Mutating an antibody Fv against the chaperone NapD

The starting design is an antibody Fv that sits across the strands of its target, the chaperone NapD from Alphaproteobacteria. All structures and effects on binding here are computed, not measured.

Target sequence: MARELHISSLVVHARPEAADAIRPAMARLPGIEIHGEANGKFVLTLETESEQTIVDHLNTISLLDGVLAATLVFHHVEELTEAE

Starting design: VH: EVQLLESGGGLVQPGGSLRLSCAASGFTFSSFYMSWVRQAPGKGLEWVSSITRRSGYSYYADSVKGRFTISRDNSKNTLYLQMNSLRAEDTAVYYCARFLEFYYLDPGLDDVWGQGTTVTVSS VL: QAVLTQPASLSASPGASASLTCTLRSGINVDAFFIYWYQQKPGSPPQYLLRYLFEEFKQQGSGVPSRFSGSKDASANAGILLISGLQSEDEADYYCMIFNSTSVVFGGGTKLTVL

Structure prediction before any mutation:
């Protein structure tokens, strides 16, 4: 049974003073990995099994207090099923 | 020494087919998203196609969709481009490239280009 | 409505600086994108120069002189490649690139003349 892995690259711009609250809130979202952070700017990946989860996570992040913008910049899909 | 070496270019008539290969060495090929880019004579760079690491998904420029197929064989460290229904506007140098995705923040990793292989579509 | 727009040509004197722009289409915010830069000399494949997202997130290509640097002009919605201390060997075509959505997108290129 084939499953899809959606790999999305995100940039989040936040007010610097809000970063300490935003970071754990984003890190708790399933599939989020923070690859870098400086001065309220975050570089993330989001690995999900559906496109809808991408939209849901972007909406959640965009509504966090102190987030100015959350941008999905690149997206691709991998197939998880192995024919071994 | 990371290297990409394209082959398979040549002269072909319109409507014909050609298969390009790109031999990769000096890095773990199966870990990287791979791309083809072309350059028509005297023109700029045009992205053609990309393929994910596990060959699950492939992406194409609108100008080649339905005619070109990108593939990879990770056991042979080789990227391929099957070009069917060739047209005069497909005449170009074709480059194999490893573009590092957005989240690769490792300062030691560079994008890499091959030397190119020439495809000429002419009657 | 090209996604990336570069001026077709630019001239500058040896020893001076050149500022090459890569302007993103309205609706695509330059601040969110790594801007990749490549140099191409006649008869040769492109060569990777650098990529720039922010000062905190940038990468210089191996062996690329420090006189090449990246930046952005947010008010112009543009990525910038700055080449200082111009040398005759810097005469080349320069391309910008971004990953966008599911595609790779190149600018049209700028021919830099050093004279």
């Amino acid at each position: 049974m084939a499953r899809e892995l959606h790999i999305s690259s995100l940039v989040v711009h936040a007010r610097p003073e809000a970063a300490d609250a935003i970071r754990p809130a984003m890190a708790r979202l399933p599939g989020i990995e923070i690859h870098g952070e400086a001065n309220g700017k975050f570089v993330l990946t989001l690995e999900t099994e559906s496109e809808q989860t991408i939209v849901d996570h972007l909406n959640t992040i965009s509504l966090l207090d102190g987030v100015l913008a959350a941008t999905l910049v690149f997206h691709h899909v991998e197939e998880l099923t192995e024919a071994e | 020494e990371v290297q990409l070496l394209e082959s398979g270019g040549g002269l072909v008539q319109p409507g014909g087919s050609l298969r390009l290969s790109c031999a990769a060495s000096g890095f773990t090929f199966s870990s990287f998203y791979m791309s083809w880019v072309r350059q028509a004579p005297g023109k700029g760079l045009e992205w053609v196609s990309s393929i994910t690491r596990r060959s699950g998904y492939s992406y194409y420029a609108d100008s080649v969709k339905g005619r070109f197929t990108i593939s990879r064989d990770n056991s042979k460290n080789t990227l391929y481009l099957q070009m069917n229904s060739l047209r005069a506007e497909d005449t170009a140098v074709y480059y194999c490239a490893r573009f590092l995705e957005f989240y690769y923040l490792d300062p030691g990793l560079d994008d890499v280009w091959g030397q190119g292989t020439t495809v000429t579509v002419s009657s | 409505q090209a996604v990336l727009t570069q001026p077709a040509s630019l001239s500058a004197s040896p020893g001076a600086s050149a500022s090459l722009t890569c302007t993103l289409r309205s609706g695509i915010n330059v601040d969110a994108f790594f801007i990749y830069w490549y140099q191409q000399k006649p008869g040769s494949p492109p060569q990777y120069l650098l990529r720039y997202l922010f000062e905190e997130f940038k990468q210089q290509g191996s062996g690329v002189p420090s006189r090449f640097s990246g930046s952005k002009d947010a008010s112009a919605n543009a990525g910038i490649l700055l080449i200082s201390g111009l040398q005759s060997e810097d005469e080349a075509d320069y391309y910008c690139m971004i990953f966008n959505s599911t595609s790779v997108v190149f600018g049209g290129g700028t021919k830099l003349t050093v004279l």

Numbering is sequential along each chain. Heavy-chain CDR-H2 lies along target H76 to E79, while CDR-H3 reaches over target S9, V43 and T45. Light-chain CDR-L1 meets target H13, T71 and V73, CDR-L2 covers the region around target N39, and CDR-L3 pairs with the backbone of target V73 and H75. Each candidate is compared with the reference, the best design so far.

Does Y to G at heavy-chain position 59 make a weaker predicted binder?

Prediction: Yes, a weaker one. Heavy-chain Y59 rests against target H76 and hydrogen-bonds to the backbone of target V77. Glycine, lacking a side chain, does neither, and nearby heavy-chain Y57 gains a backbone bond to target V77 but loses E4 and E78.

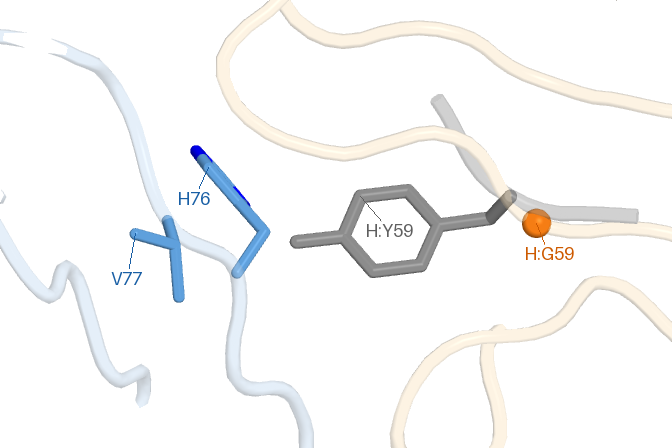
Y to G at heavy-chain position 59, with the old residue gray, the new one orange, and target H76 and V77 blue. In every panel, a dashed line is a polar contact in that particular model; some don't hold up in repeat predictions, and the text doesn't count them.

Is Y to H at heavy-chain position 59 an upgrade?

Prediction: No, a downgrade. Histidine makes no lasting target contact. Although it offers a polar ring, it is probably too short to reach where tyrosine does.

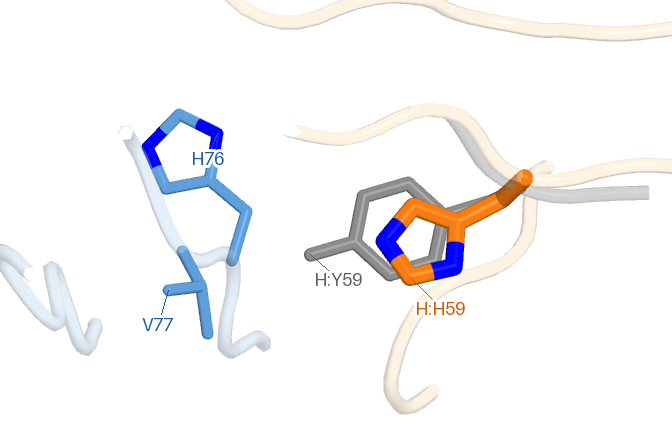
Y to H at heavy-chain position 59, with target H76 and V77.

Are three heavy-chain mutations, R to P at position 53, F to L at 102 and L to V at 105, tolerated together without loss of predicted affinity?

Prediction: Yes, with affinity about unchanged, so the reference stays. Proline gives up the salt bridge and backbone hydrogen bond to target E78. Leucine keeps target V43 and trades S9, V11 and V73 for T45, while valine loses a faint touch on target H35. The contacts do not explain why this costs so little.

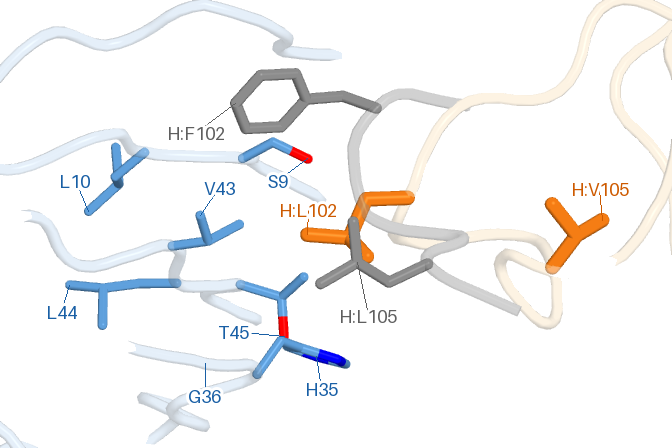
F to L at heavy-chain position 102 and L to V at 105, with target S9, H35, V43 and T45.

Would A to D at light-chain position 32 be a gain or a loss for modelled binding?

Prediction: A gain. Alanine simply leans on target T71. Aspartate keeps that contact and adds hydrogen bonds to target H13 and T71, suggesting that this polar patch suits a carboxylate. This candidate becomes the reference.

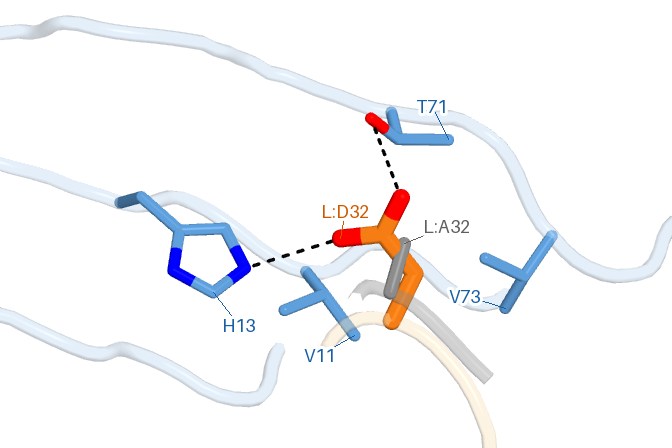
A to D at light-chain position 32, with target V11, H13, T71 and V73.

Judge F to P at heavy-chain position 102: does predicted binding drop?

Prediction: Yes, it drops. Phenylalanine covers target S9, V43 and V73, whereas proline meets only F74. Heavy-chain Y103 picks up target S9, V11 and V73, apparently without making up the difference in this setting.

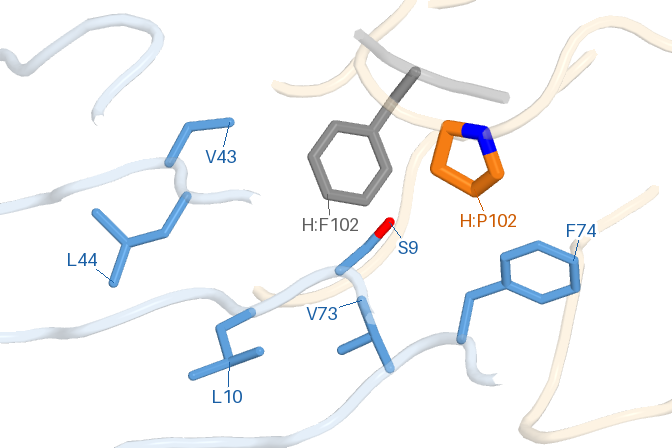
F to P at heavy-chain position 102, with target S9, V43, V73 and F74.

Which direction does predicted affinity move with F to Y at light-chain position 33?

Prediction: It stays about level, and the reference stands. Either ring lies against target V73, and the added hydroxyl finds no target partner. Elsewhere, heavy-chain Y57 gains contact with target E79.

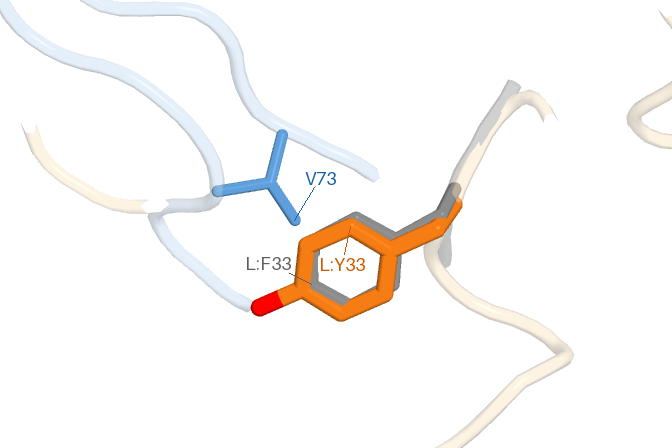
F to Y at light-chain position 33, with target V73.

Is predicted binding weakened by combining T to L at heavy-chain position 52, Y to L at heavy-chain 103 and E to L at light-chain 56?

Prediction: Yes, greatly. In the reference, the threonine hydrogen-bonds to target E78, the tyrosine covers H35 and T45, and the glutamate touches A38. The candidate cannot be placed reliably on the target, so its contacts are unknown, and no single mutation can be blamed.

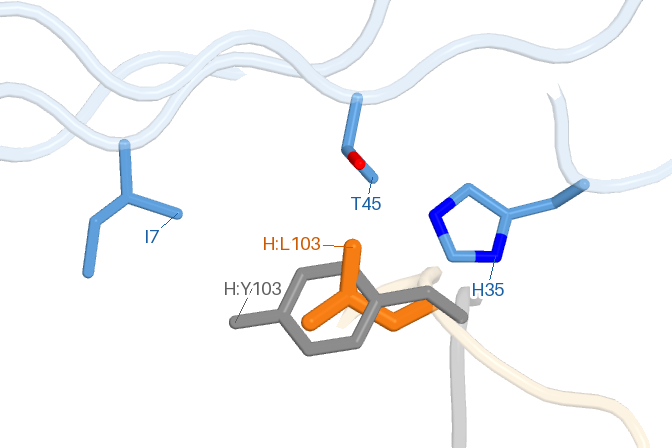
Y to L at heavy-chain position 103, with target I7, H35 and T45.

Is S to G at light-chain position 103 an upgrade?

Prediction: No, a downgrade. Both residues only graze target F74, so contacts offer no explanation. Glycine may loosen CDR-L3.

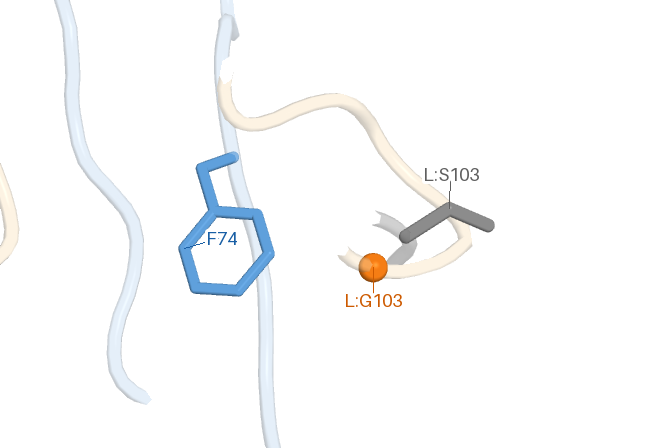
S to G at light-chain position 103, with target F74.

Is Y to W at heavy-chain position 59 tolerated without loss of predicted affinity?

Prediction: No, the loss is large. Tryptophan still meets target H76 but lacks the hydrogen bond to the V77 backbone. Heavy-chain R53 and Y103 also lose their packing against target E78 and H35, respectively. Glycine, histidine and tryptophan all forfeit the same bond, which suggests that the placement of tyrosine's hydroxyl matters.

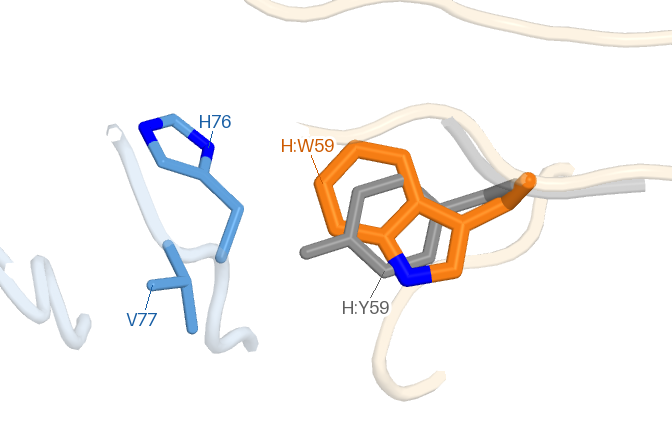
Y to W at heavy-chain position 59, with target H76 and V77.

Would F to R at light-chain position 57 be a gain or a loss for modelled binding?

Prediction: A loss. Phenylalanine lies on target G36 and V43. Arginine instead touches target H35 and bonds to its backbone, while heavy-chain Y103 shifts from target H35 to E47. The new polar contacts seem a poor exchange for a ring on a nonpolar surface.

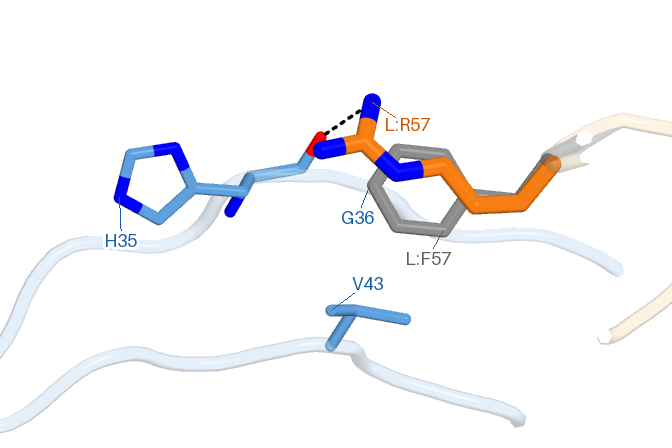
F to R at light-chain position 57, with target H35, G36 and V43.

Judge F to P at heavy-chain position 102 together with F to Y at light-chain 33 and N to Y at light-chain 100: does predicted binding drop?

Prediction: No, it climbs sharply, and all three mutations join the reference. Proline touches target S9 and F74, leaving V43 and V73. Heavy-chain L105 now settles against target H35 and V43, and light-chain E56 gains a salt bridge to target K41. Light-chain Y33 stays on target V73, while light-chain Y100, like the asparagine, only brushes V73 and F74.

Alone, the proline is unfavorable and light-chain Y33 is neutral. Light-chain Y100 has no separate test, so the gain belongs to the combination, perhaps through a reseating of the loops.

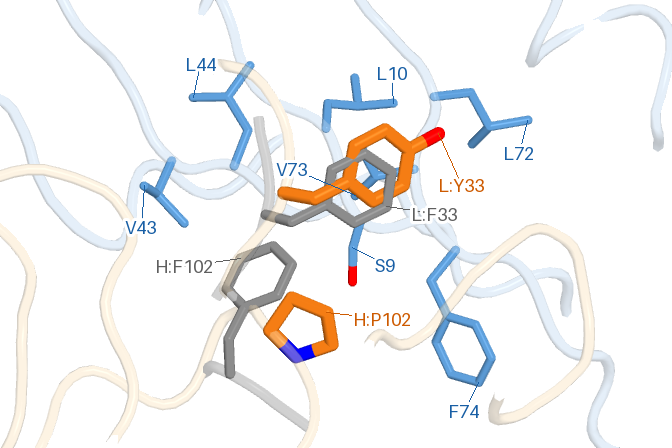
F to P at heavy-chain position 102 and F to Y at light-chain 33, with target S9, V43, V73 and F74.

Which direction does predicted affinity move with F to P at light-chain position 54?

Prediction: Steeply downward. The ring's packing against target H13 and K41 gives way to a backbone hydrogen bond with K41. Despite some new contacts, including a salt bridge from heavy-chain R54 to target E78, heavy-chain T52 and R53 lose their hydrogen bonds to E78. The disturbance appears to spread across the interface.

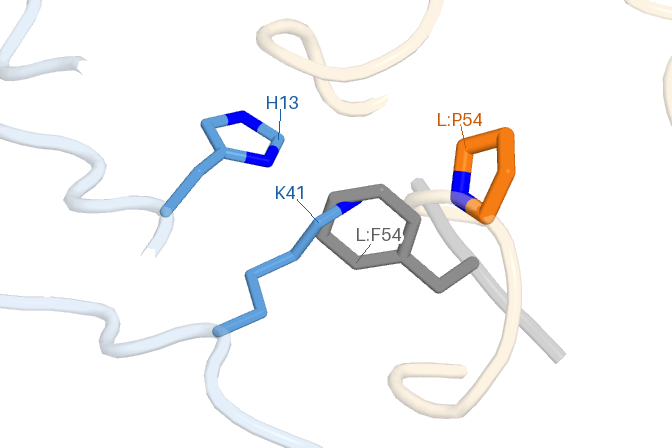
F to P at light-chain position 54, with target H13 and K41.

Does S to R at light-chain position 101 make a weaker predicted binder?

Prediction: Not weaker, just about equivalent, so serine stays. Both residues bond backbone to backbone with target V73 and H75, which probably explains why the side chain matters little.

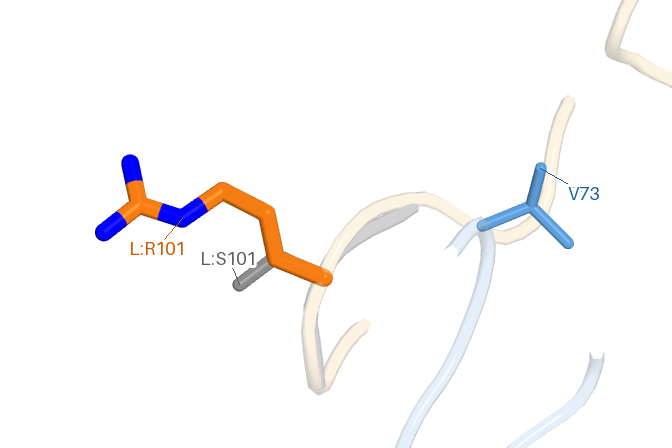
S to R at light-chain position 101, with target V73.

Is the combination of G to K at heavy-chain position 56, L to I at heavy-chain 105 and E to N at light-chain 56 an upgrade?

Prediction: No, a large downgrade. Lysine makes firmer contact with target E79, but isoleucine keeps only H35 and loses V43. Asparagine, shorter and uncharged, retains target A38 while dropping the N39 hydrogen bond and K41 salt bridge. These losses plausibly contribute, though their effects cannot be separated.

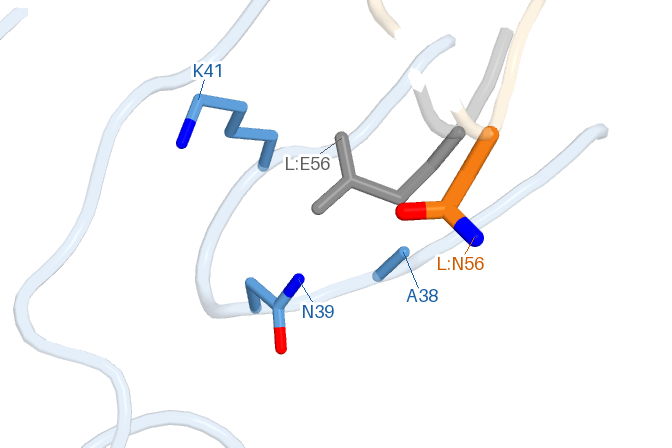
E to N at light-chain position 56, with target A38, N39 and K41.

Is R to Y at heavy-chain position 53 tolerated without loss of predicted affinity?

Prediction: Yes, with little change, and the reference stands. Tyrosine preserves the backbone bond to target E78, rests against I7, H76 and E78, and hydrogen-bonds to H76. Extra contacts need not bring a better prediction.

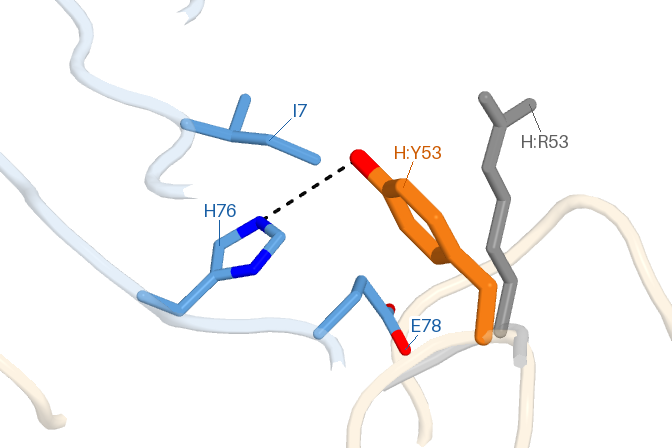
R to Y at heavy-chain position 53, with target I7, H76 and E78.

Would T to N at heavy-chain position 52 be a gain or a loss for modelled binding?

Prediction: Neither one, so threonine stays. Asparagine swaps the hydrogen bond to target E78 for bonds to H76 and the V77 backbone. Heavy-chain R53 and R54 lose their backbone bonds to target E78, while R54 gains a salt bridge to target E84. The exchanges seem to cancel.

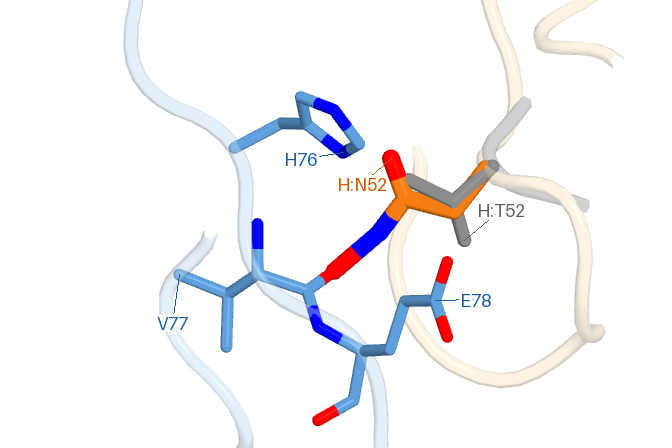
T to N at heavy-chain position 52, with target H76, V77 and E78.

The best design overall carries F to P at heavy-chain position 102 and, in the light chain, A to D at 32, F to Y at 33 and N to Y at 100. It is predicted to bind far better than the start, with a confidently modelled interface.

Final design: VH: EVQLLESGGGLVQPGGSLRLSCAASGFTFSSFYMSWVRQAPGKGLEWVSSITRRSGYSYYADSVKGRFTISRDNSKNTLYLQMNSLRAEDTAVYYCARFLEPYYLDPGLDDVWGQGTTVTVSS VL: QAVLTQPASLSASPGASASLTCTLRSGINVDDYFIYWYQQKPGSPPQYLLRYLFEEFKQQGSGVPSRFSGSKDASANAGILLISGLQSEDEADYYCMIFYSTSVVFGGGTKLTVL

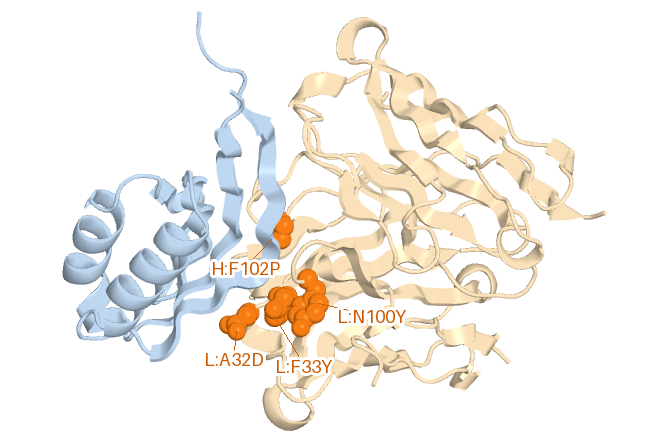
The final complex, with the target pale blue, the binder pale orange and the side chains that differ from the start as orange spheres.

Against NapD, the predictions favor tyrosine at heavy-chain 59 for target H76 and V77, phenylalanine at light-chain 54 for target H13 and K41, and another at light-chain 57 for target G36 and V43. They favor aspartate at light-chain 32 to hydrogen-bond with target H13 and T71. Glutamate at light-chain 56 facing target K41, and leucine at heavy-chain 105 on target V43, look useful too, though that evidence comes from combined mutations.

Light-chain 101 and heavy-chain 53, which bond through their backbones, accept other side chains, and heavy-chain 52 accepts either threonine or asparagine. Proline at heavy-chain 102 is favored only alongside the two new light-chain tyrosines. The predictions argue against replacing the rings at heavy-chain 59 or light-chain 54 and 57, placing glycine at light-chain 103, or turning several polar interface residues into leucine at once.